Engineer: The target is a GIY-YIG nuclease family protein: MGYVYLILEGNIHGEELYKIGITKNDPQLRVKQLQTGNPNQVSLLHAYESKNYKKVEQWMHRKHAQSKTLAKNEWFNLTDEQVFSFIEDCKEADKTISFLLETNPFFN

The starting antibody Fv, with each chain numbered sequentially, is: VH: QVQLQQSGPELVRPGVSVKISCKGSGYNFTEGYNHWVKQSHAESLEWIGVIYLDTGETNYNQKFKDKATMTVDISSSTAYLELARLTSEDSAIYYCARSRKNKRSMYYWGQGTLVTVSS VL: DIVMTQTPKFLLVSAGDKVTITCKASQSVSVFVTWYQQKPGQSPKLLIYYPSMRAAGVPDRFTGSGYGTDFTFTISTVQAEDLAVYFCQQQMSDSHTFGGGTKVEIK

Predicted complex (target, then binder):
Amino acid sequence: MGYVYLILEGNIHGEELYKIGITKNDPQLRVKQLQTGNPNQVSLLHAYESKNYKKVEQWMHRKHAQSKTLAKNEWFNLTDEQVFSFIEDCKEADKTISFLLETNPFFN
Amino acid sequence: QVQLQQSGPELVRPGVSVKISCKGSGYNFTEGYNHWVKQSHAESLEWIGVIYLDTGETNYNQKFKDKATMTVDISSSTAYLELARLTSEDSAIYYCARSRKNKRSMYYWGQGTLVTVSS
Amino acid sequence: DIVMTQTPKFLLVSAGDKVTITCKASQSVSVFVTWYQQKPGQSPKLLIYYPSMRAAGVPDRFTGSGYGTDFTFTISTVQAEDLAVYFCQQQMSDSHTFGGGTKVEIK
Repeated sequence: MGYVYLILEGNIHGEELYKIGITKNDPQLRVKQLQTGNPNQVSLLHAYESKNYKKVEQWMHRKHAQSKTLAKNEWFNLTDEQVFSFIEDCKEADKTISFLLETNPFFN
Repeated sequence: QVQLQQSGPELVRPGVSVKISCKGSGYNFTEGYNHWVKQSHAESLEWIGVIYLDTGETNYNQKFKDKATMTVDISSSTAYLELARLTSEDSAIYYCARSRKNKRSMYYWGQGTLVTVSS
Repeated sequence: DIVMTQTPKFLLVSAGDKVTITCKASQSVSVFVTWYQQKPGQSPKLLIYYPSMRAAGVPDRFTGSGYGTDFTFTISTVQAEDLAVYFCQQQMSDSHTFGGGTKVEIK
């Protein structure tokens, strides 16, 4: 079991970047780690718990690949609609992943 | 520097229409969204709607759908709000405001346009 | 429509006091609450969005928190220049509903 999290970093100019990552621990500990030495405000927006959290994260990275920043890996310039639907999208991905794991022996 | 300059105060009789303007400067006009907000008194703000400047689409608060019409003239970087069939309940300050493309937070606000409807 | 119930309606405080304003949504709005400040004779100004991120240039005495239906805005040490009406807004539904506002006055 682990979490897929969505973290928001805002800079002094009001620019917003979103990190899609994973953790086995409390996602708030991840926020504290990212805040250390970072002058920009960092906040946890969403956390989705799943046994398939690694595959769900990979799915979410592919889903948002066109919004990925060039300068920071795993950071995305998401729209408000993408932020709004994040948990629902994780649930949908998790259902599909679970189905494929049960029915396709080559899916890994 | 981003600026939103609104047209001046309007004093009108009931039943007529008014059209107020919001001219933007200091940014790429189509790289954002224009919102309109009504302030009836110091403690009453109401969101009227948004016009998506990249597509020209509009989304209205249902309460204002038969009252308000939002339009834009891209060549002049000007957004418009038309209010139809005015009554005393339409007397308010009307603000234009701007969010970034694909964002909902209204970072920049015009100075407001006072509309007074009197018999 | 999602109703935003903002309390209190009025605060009379001294400089240096802590100000706490709450908004309760009639249904979940997730993280999509924004806080505005309107000083006398001025347009609203964005202070806080989503619900804890300060807008550019906003002092750190202004903070926001909450999730779902319950949201809190705080001024840790109020200053004379903070005399204003404060509004919350939900930005999740198409009504984009504002709270009823909180007038903060300084003694």

Analyst: All structures and binding outcomes here are computed predictions for the interface, not measurements.

Engineer: Light-chain Met53 in CDR-L2 rests against target Leu8 and Gln41. Does M53H make a better, worse or equivalent binder?

Analyst: A better one, by prediction, and it becomes the parent. Histidine keeps both contacts and hydrogen-bonds to target Ser43 and the Gly10 backbone, while light-chain Ser52 gives up its Ser43 bond. A ring that both packs and bonds probably suits this partly polar patch.

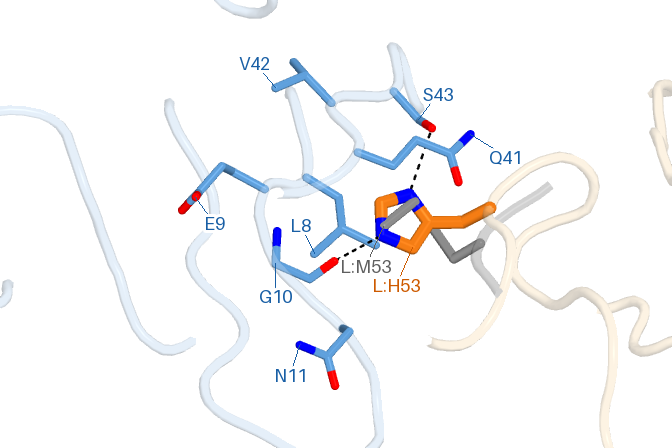
Light-chain M53H near target Leu8, Gly10, Gln41 and Ser43, with the old side chain gray, the new orange and the target blue. These views use one predicted model apiece and draw its polar contacts as dashes; the text counts only contacts that most of the models share.

Engineer: In heavy-chain CDR-H3, Arg100 bonds to the target backbone at Ile12 and Gly14, while Lys103 salt-bridges target Glu16 and Asp80 and bonds to Tyr18 and Leu78. What does R100W/K103M do?

Analyst: It greatly reduces predicted binding. Neither new residue can be placed reliably. Removing two positively charged hydrogen-bond donors is a plausible cause, but their effects cannot be separated here.

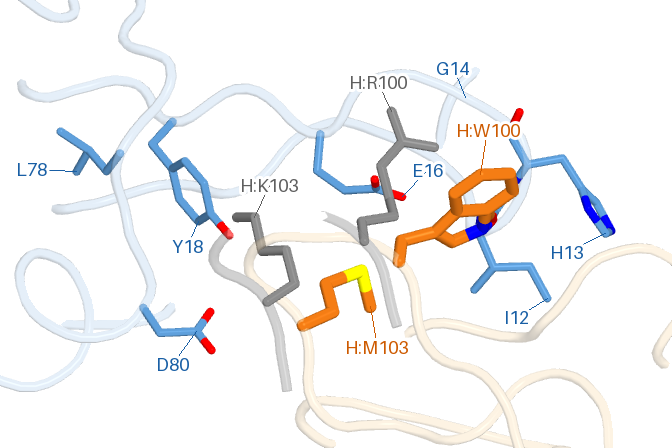
Heavy-chain R100W/K103M with target Ile12, Gly14, Glu16 and Asp80.

Engineer: Light-chain His53 bonds to target Gly10 and Ser43. Is my colleague right that H53I weakens binding?

Analyst: Yes, the predicted loss is large. Isoleucine's placement is uncertain, but its branched hydrocarbon side chain cannot supply those bonds, which may contribute.

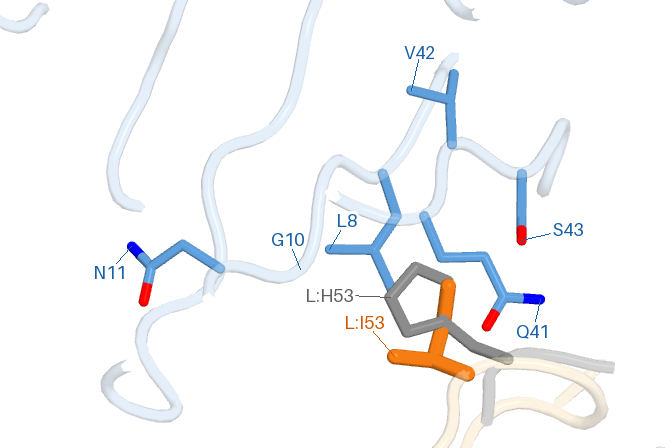
Light-chain H53I with target Leu8, Gly10 and Ser43.

Engineer: Heavy-chain Lys103 pairs with target Glu16 and Asp80. Is K103Q better, worse or the same?

Analyst: Worse, as modelled. Glutamine only leans on Asp80, without the salt bridges or the bonds to target Tyr18 and Leu78. This acidic patch appears to prefer a positive charge.

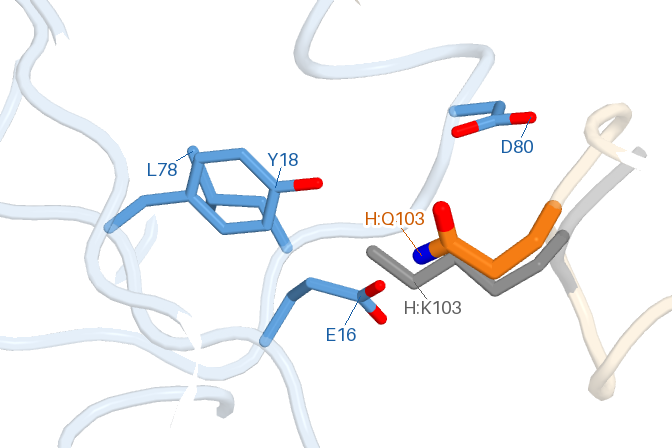
Heavy-chain K103Q with target Glu16, Tyr18, Leu78 and Asp80.

Engineer: Light-chain Tyr50 in CDR-L2 lies against target Leu8 and hydrogen-bonds to Asp80. Is the binder worse after Y50T?

Analyst: Yes, it is predicted to bind worse. Threonine merely grazes target Leu8 and Leu45, and is probably too short to fill the space or reach Asp80.

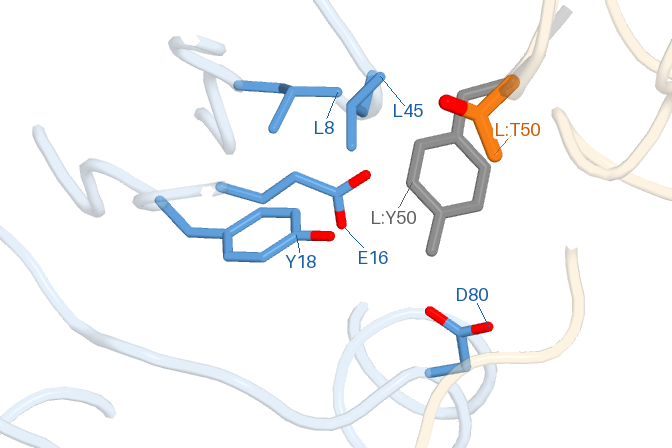
Light-chain Y50T with target Leu8, Leu45 and Asp80.

Engineer: Light-chain Ser30 in CDR-L1 just brushes target His46 and Phe84. How do you rate S30Q?

Analyst: As a better predicted binder, and the new parent. Glutamine packs against both residues and bonds to the Phe84 backbone, while light-chain Tyr67 gains a bond to His46. The longer side chain seems to close a gap.

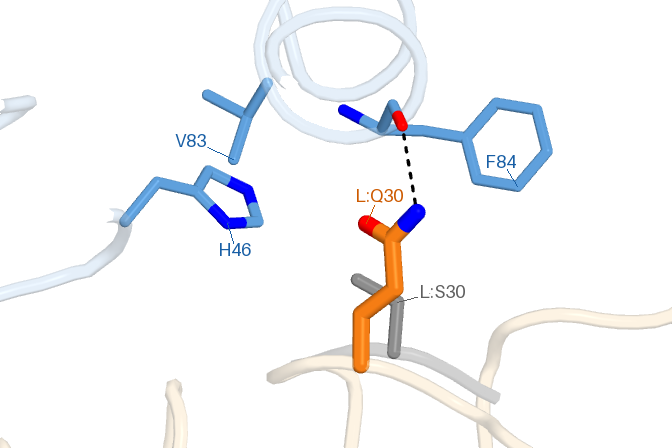
Light-chain S30Q with target His46, Val83 and Phe84.

Engineer: Heavy-chain Arg100 now bonds to the target backbone at Ile12, His13 and Gly14. What follows from R100L?

Analyst: Reduced binding is predicted. Leucine finds no lasting contact, and heavy-chain Tyr107 and Tyr108 lose contacts with His13. Arginine's donors likely help hold that target loop against the antibody.

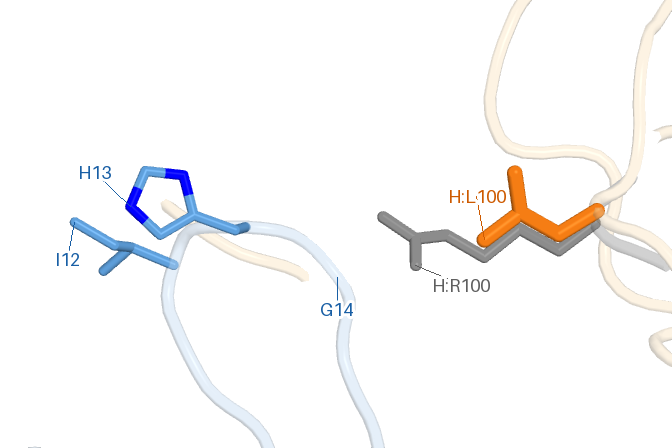
Heavy-chain R100L with target Ile12, His13 and Gly14.

Engineer: Light-chain Tyr50 now touches target Leu8 and Leu45 and bonds to Tyr18 and Asp80. My colleague expects Y50V to bind more poorly. Do you agree?

Analyst: Yes, far more poorly in the prediction. Valine retains only the Leu45 contact. As with threonine, a small branched residue seems unable to replace the ring and its hydroxyl.

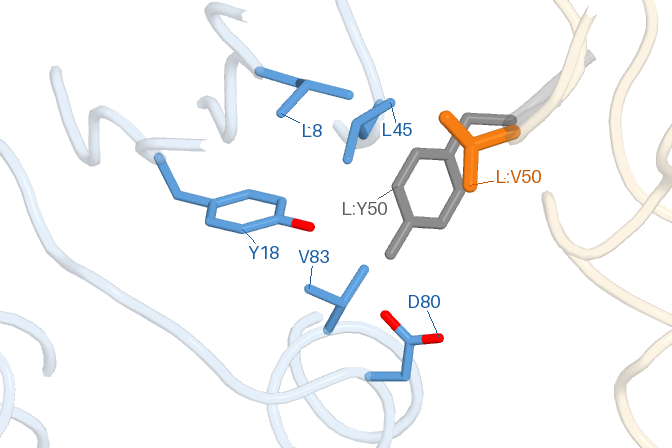
Light-chain Y50V with target Leu8, Tyr18, Leu45 and Asp80.

Engineer: Heavy-chain Tyr108 in CDR-H3 bonds to target His13, and light-chain Phe32 in CDR-L1 covers target Asp80, Val83 and Phe84. Is Y108H/F32Y better, worse or the same?

Analyst: Much worse, as computed. Tyr32 adds bonds to target His46 and the Val83 backbone, but His108 makes no stable contact, and heavy-chain Arg100 and Tyr107 lose contacts in the target's His13 loop. Those losses may outweigh the gains, though neither mutation can be blamed alone.

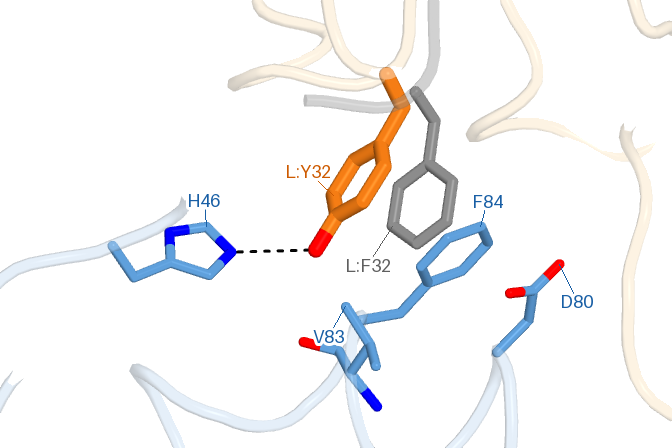
Light-chain F32Y with target His46, Val83 and Phe84.

Engineer: Starting from those same contacts, is the binder worse with heavy-chain Y108F and light-chain F32D together?

Analyst: No, predicted binding is about the same, and the parent stays. Phe108 has no steady partner, and Asp32 touches only target Phe84. New contacts from heavy-chain Arg100 to target Ile12 and heavy-chain Lys103 to target Asp80 may compensate.

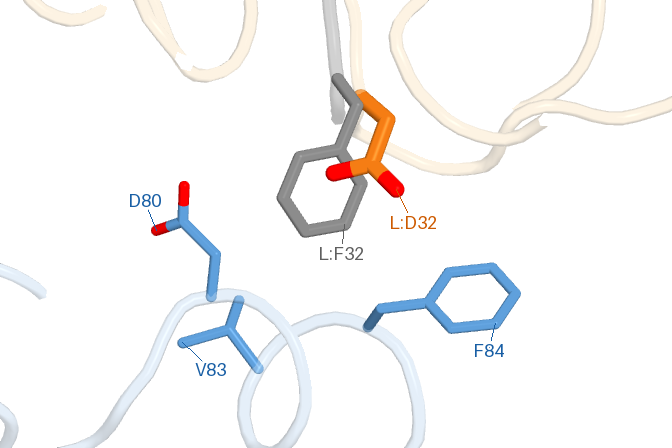
Light-chain F32D with target Asp80, Val83 and Phe84.

Engineer: Light-chain Ala56 in CDR-L2 sits against target Asn11. Is A56G better, worse or equivalent?

Analyst: Worse, by prediction. Glycine loses that contact and only skims target Ile12, while heavy-chain contacts with Ile12 and His13 drop away. The methyl group may help seat this loop.

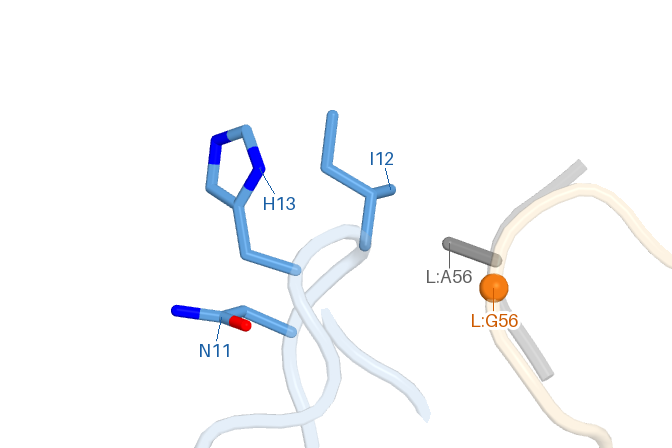
Light-chain A56G with target Asn11, Ile12 and His13.

Engineer: Heavy-chain Asn102 in CDR-H3 touches target Thr79 and shares a backbone hydrogen bond with Asp80. Light-chain Met92 in CDR-L3 meets target Phe84. What does N102G/M92A do?

Analyst: It enhances predicted binding and becomes the parent. Glycine loses Thr79 but keeps the backbone bond, alanine still reaches Phe84, and light-chain Tyr50 gains packing against target Tyr18. Less bulk may allow a closer fit, but the credit belongs to the pair.

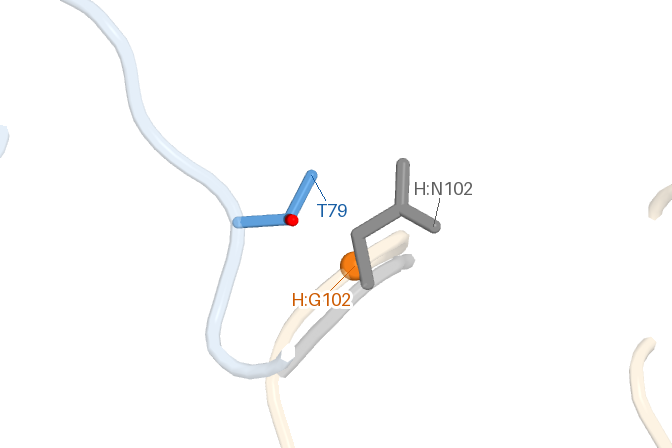
Heavy-chain N102G with target Thr79.

Engineer: Light-chain His53 still bonds to target Gly10 and Ser43. Does H53Y bind more poorly, as my colleague thinks?

Analyst: Yes, the prediction agrees. Tyrosine keeps the Gly10 bond but loses Ser43, and heavy-chain contacts with target Ile12 and His13 slip. The larger ring probably fits less well.

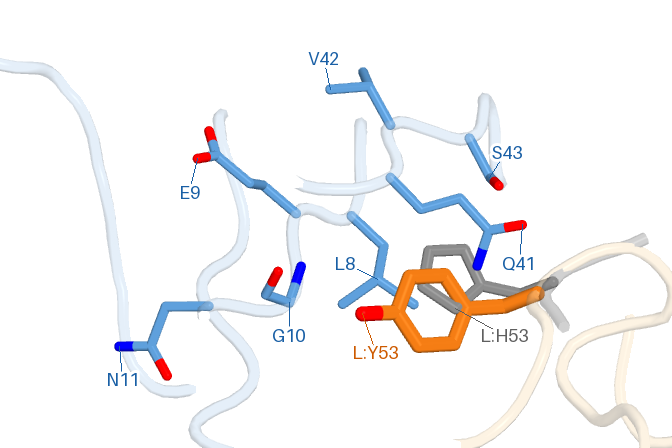
Light-chain H53Y with target Gly10, Gln41 and Ser43.

Engineer: Returning to light-chain Ala56, against target Asn11, is A56T better, worse or the same?

Analyst: About the same in the model, so alanine stays. Threonine keeps the contact and adds a hydrogen bond to Asn11, which may only repay the cost of displacing water.

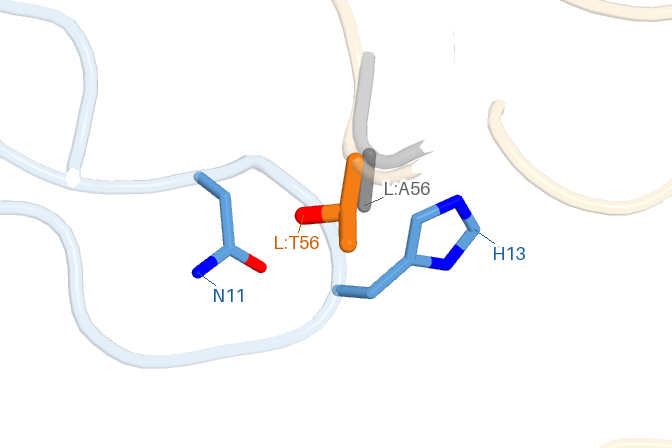
Light-chain A56T with target Asn11 and His13.

Engineer: Besides its hydrogen bonds, light-chain His53 packs against target Leu8, Gln41 and Ser43. Is the binder worse after H53L?

Analyst: Yes, weaker binding is expected. Leucine preserves the packing but makes neither bond, and light-chain Ser52 trades its bond to Gln41 for one to Ser43. Packing alone seems insufficient here.

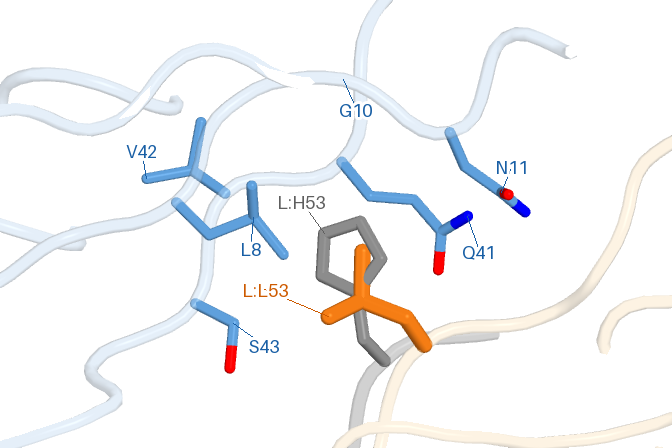
Light-chain H53L with target Leu8, Gln41 and Ser43.

Engineer: Light-chain Pro51 in CDR-L2 has no consistent contact with the target. How do you rate P51G?

Analyst: As a better predicted binder, which becomes the parent. Glycine has no consistent contact either, so contacts do not explain the gain. A freer backbone might help its neighbors settle.

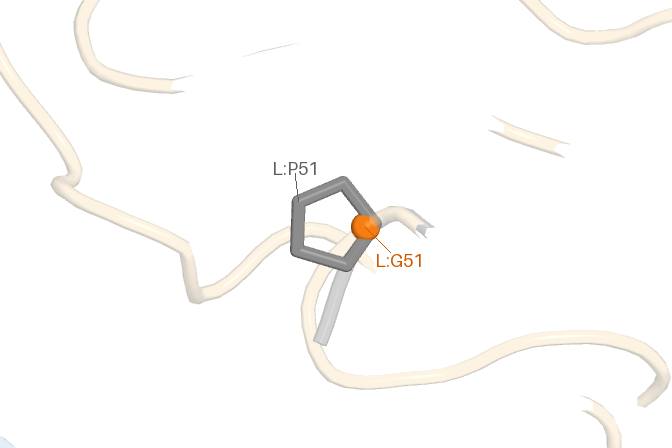
Light-chain P51G, with no target residue close enough to draw.

Engineer: Heavy-chain Lys103 salt-bridges target Glu16, bonds to Tyr18 and the Leu78 backbone, and touches Asp80. What is the effect of K103R?

Analyst: Predicted binding is essentially unaltered, so lysine stays. Arginine keeps the Glu16 bridge and Leu78 bond, and packs against Tyr18 instead of bonding to it. Either long, positive side chain apparently serves.

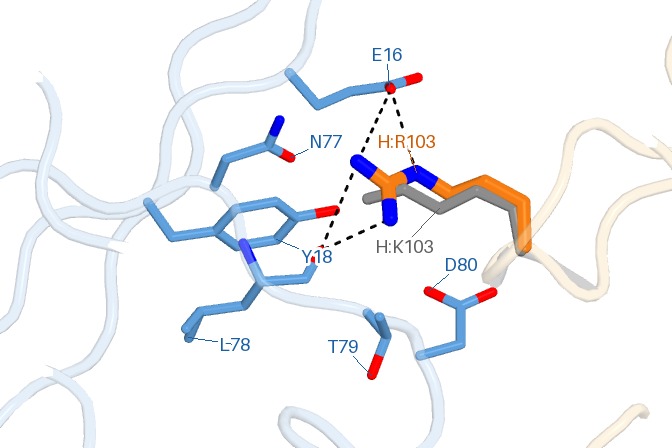
Heavy-chain K103R with target Glu16, Tyr18 and Leu78.

Engineer: Light-chain Gln30 contacts target His46 and Phe84 and bonds to the latter's backbone. Is Q30E better, worse or the same?

Analyst: Far worse, by prediction. Glutamate keeps only the His46 contact. Although similar in shape, it cannot donate a hydrogen bond to a backbone carbonyl, and its charge is probably unwelcome there.

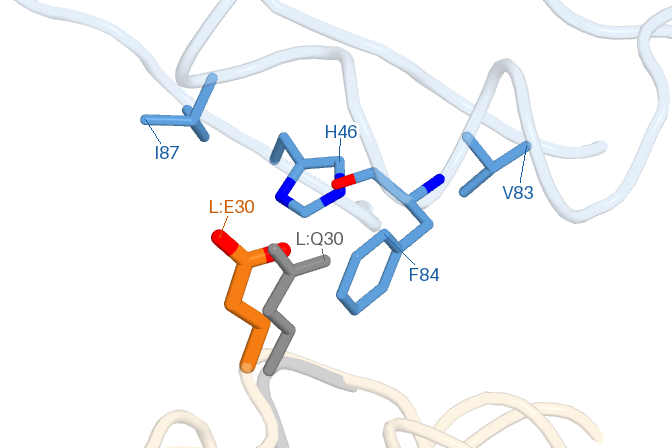
Light-chain Q30E with target His46 and Phe84.

Engineer: Which design is best overall?

Analyst: The one carrying heavy-chain N102G and light-chain S30Q/P51G/M53H/M92A. It is predicted to bind far better than the start, with a confidently modelled interface: VH: QVQLQQSGPELVRPGVSVKISCKGSGYNFTEGYNHWVKQSHAESLEWIGVIYLDTGETNYNQKFKDKATMTVDISSSTAYLELARLTSEDSAIYYCARSRKGKRSMYYWGQGTLVTVSS VL: DIVMTQTPKFLLVSAGDKVTITCKASQSVQVFVTWYQQKPGQSPKLLIYYGSHRAAGVPDRFTGSGYGTDFTFTISTVQAEDLAVYFCQQQASDSHTFGGGTKVEIK

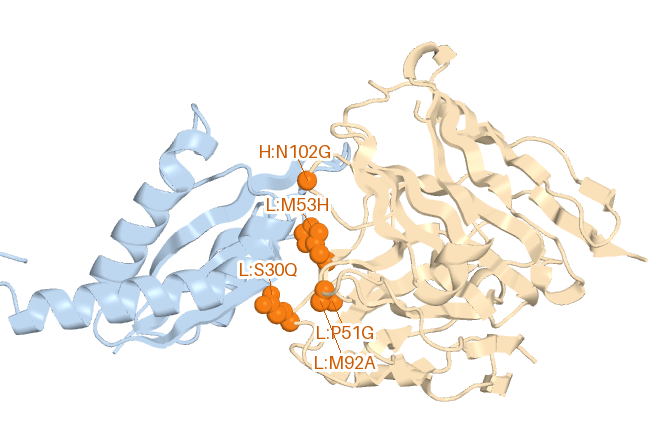
The final complex, with the target pale blue, the binder pale orange and the changed side chains as orange spheres.

Engineer: What does this target want from a binder?

Analyst: The predictions favor side chains that combine packing with well-placed hydrogen bonds. On the light chain, that means Gln30 reaching the target's Phe84 backbone, Tyr50 spanning target Leu8, Tyr18, Leu45 and Asp80, and His53 bonding to target Ser43. On the heavy chain, they favor long, positive residues: Arg100 at the target's Gly14 backbone, and lysine or arginine at 103 facing target Glu16. Heavy-chain Arg104 also pairs with target Glu81, though no variant tests it.

They also favor glycine at light-chain 51, alanine or threonine over glycine at light-chain 56, and heavy-chain Gly102 together with light-chain Ala92. They disfavor shrinking light-chain Tyr50, putting an acid at light-chain 30, giving light-chain 53 an aliphatic side chain or a larger ring, and removing the charge at heavy-chain 100 or 103.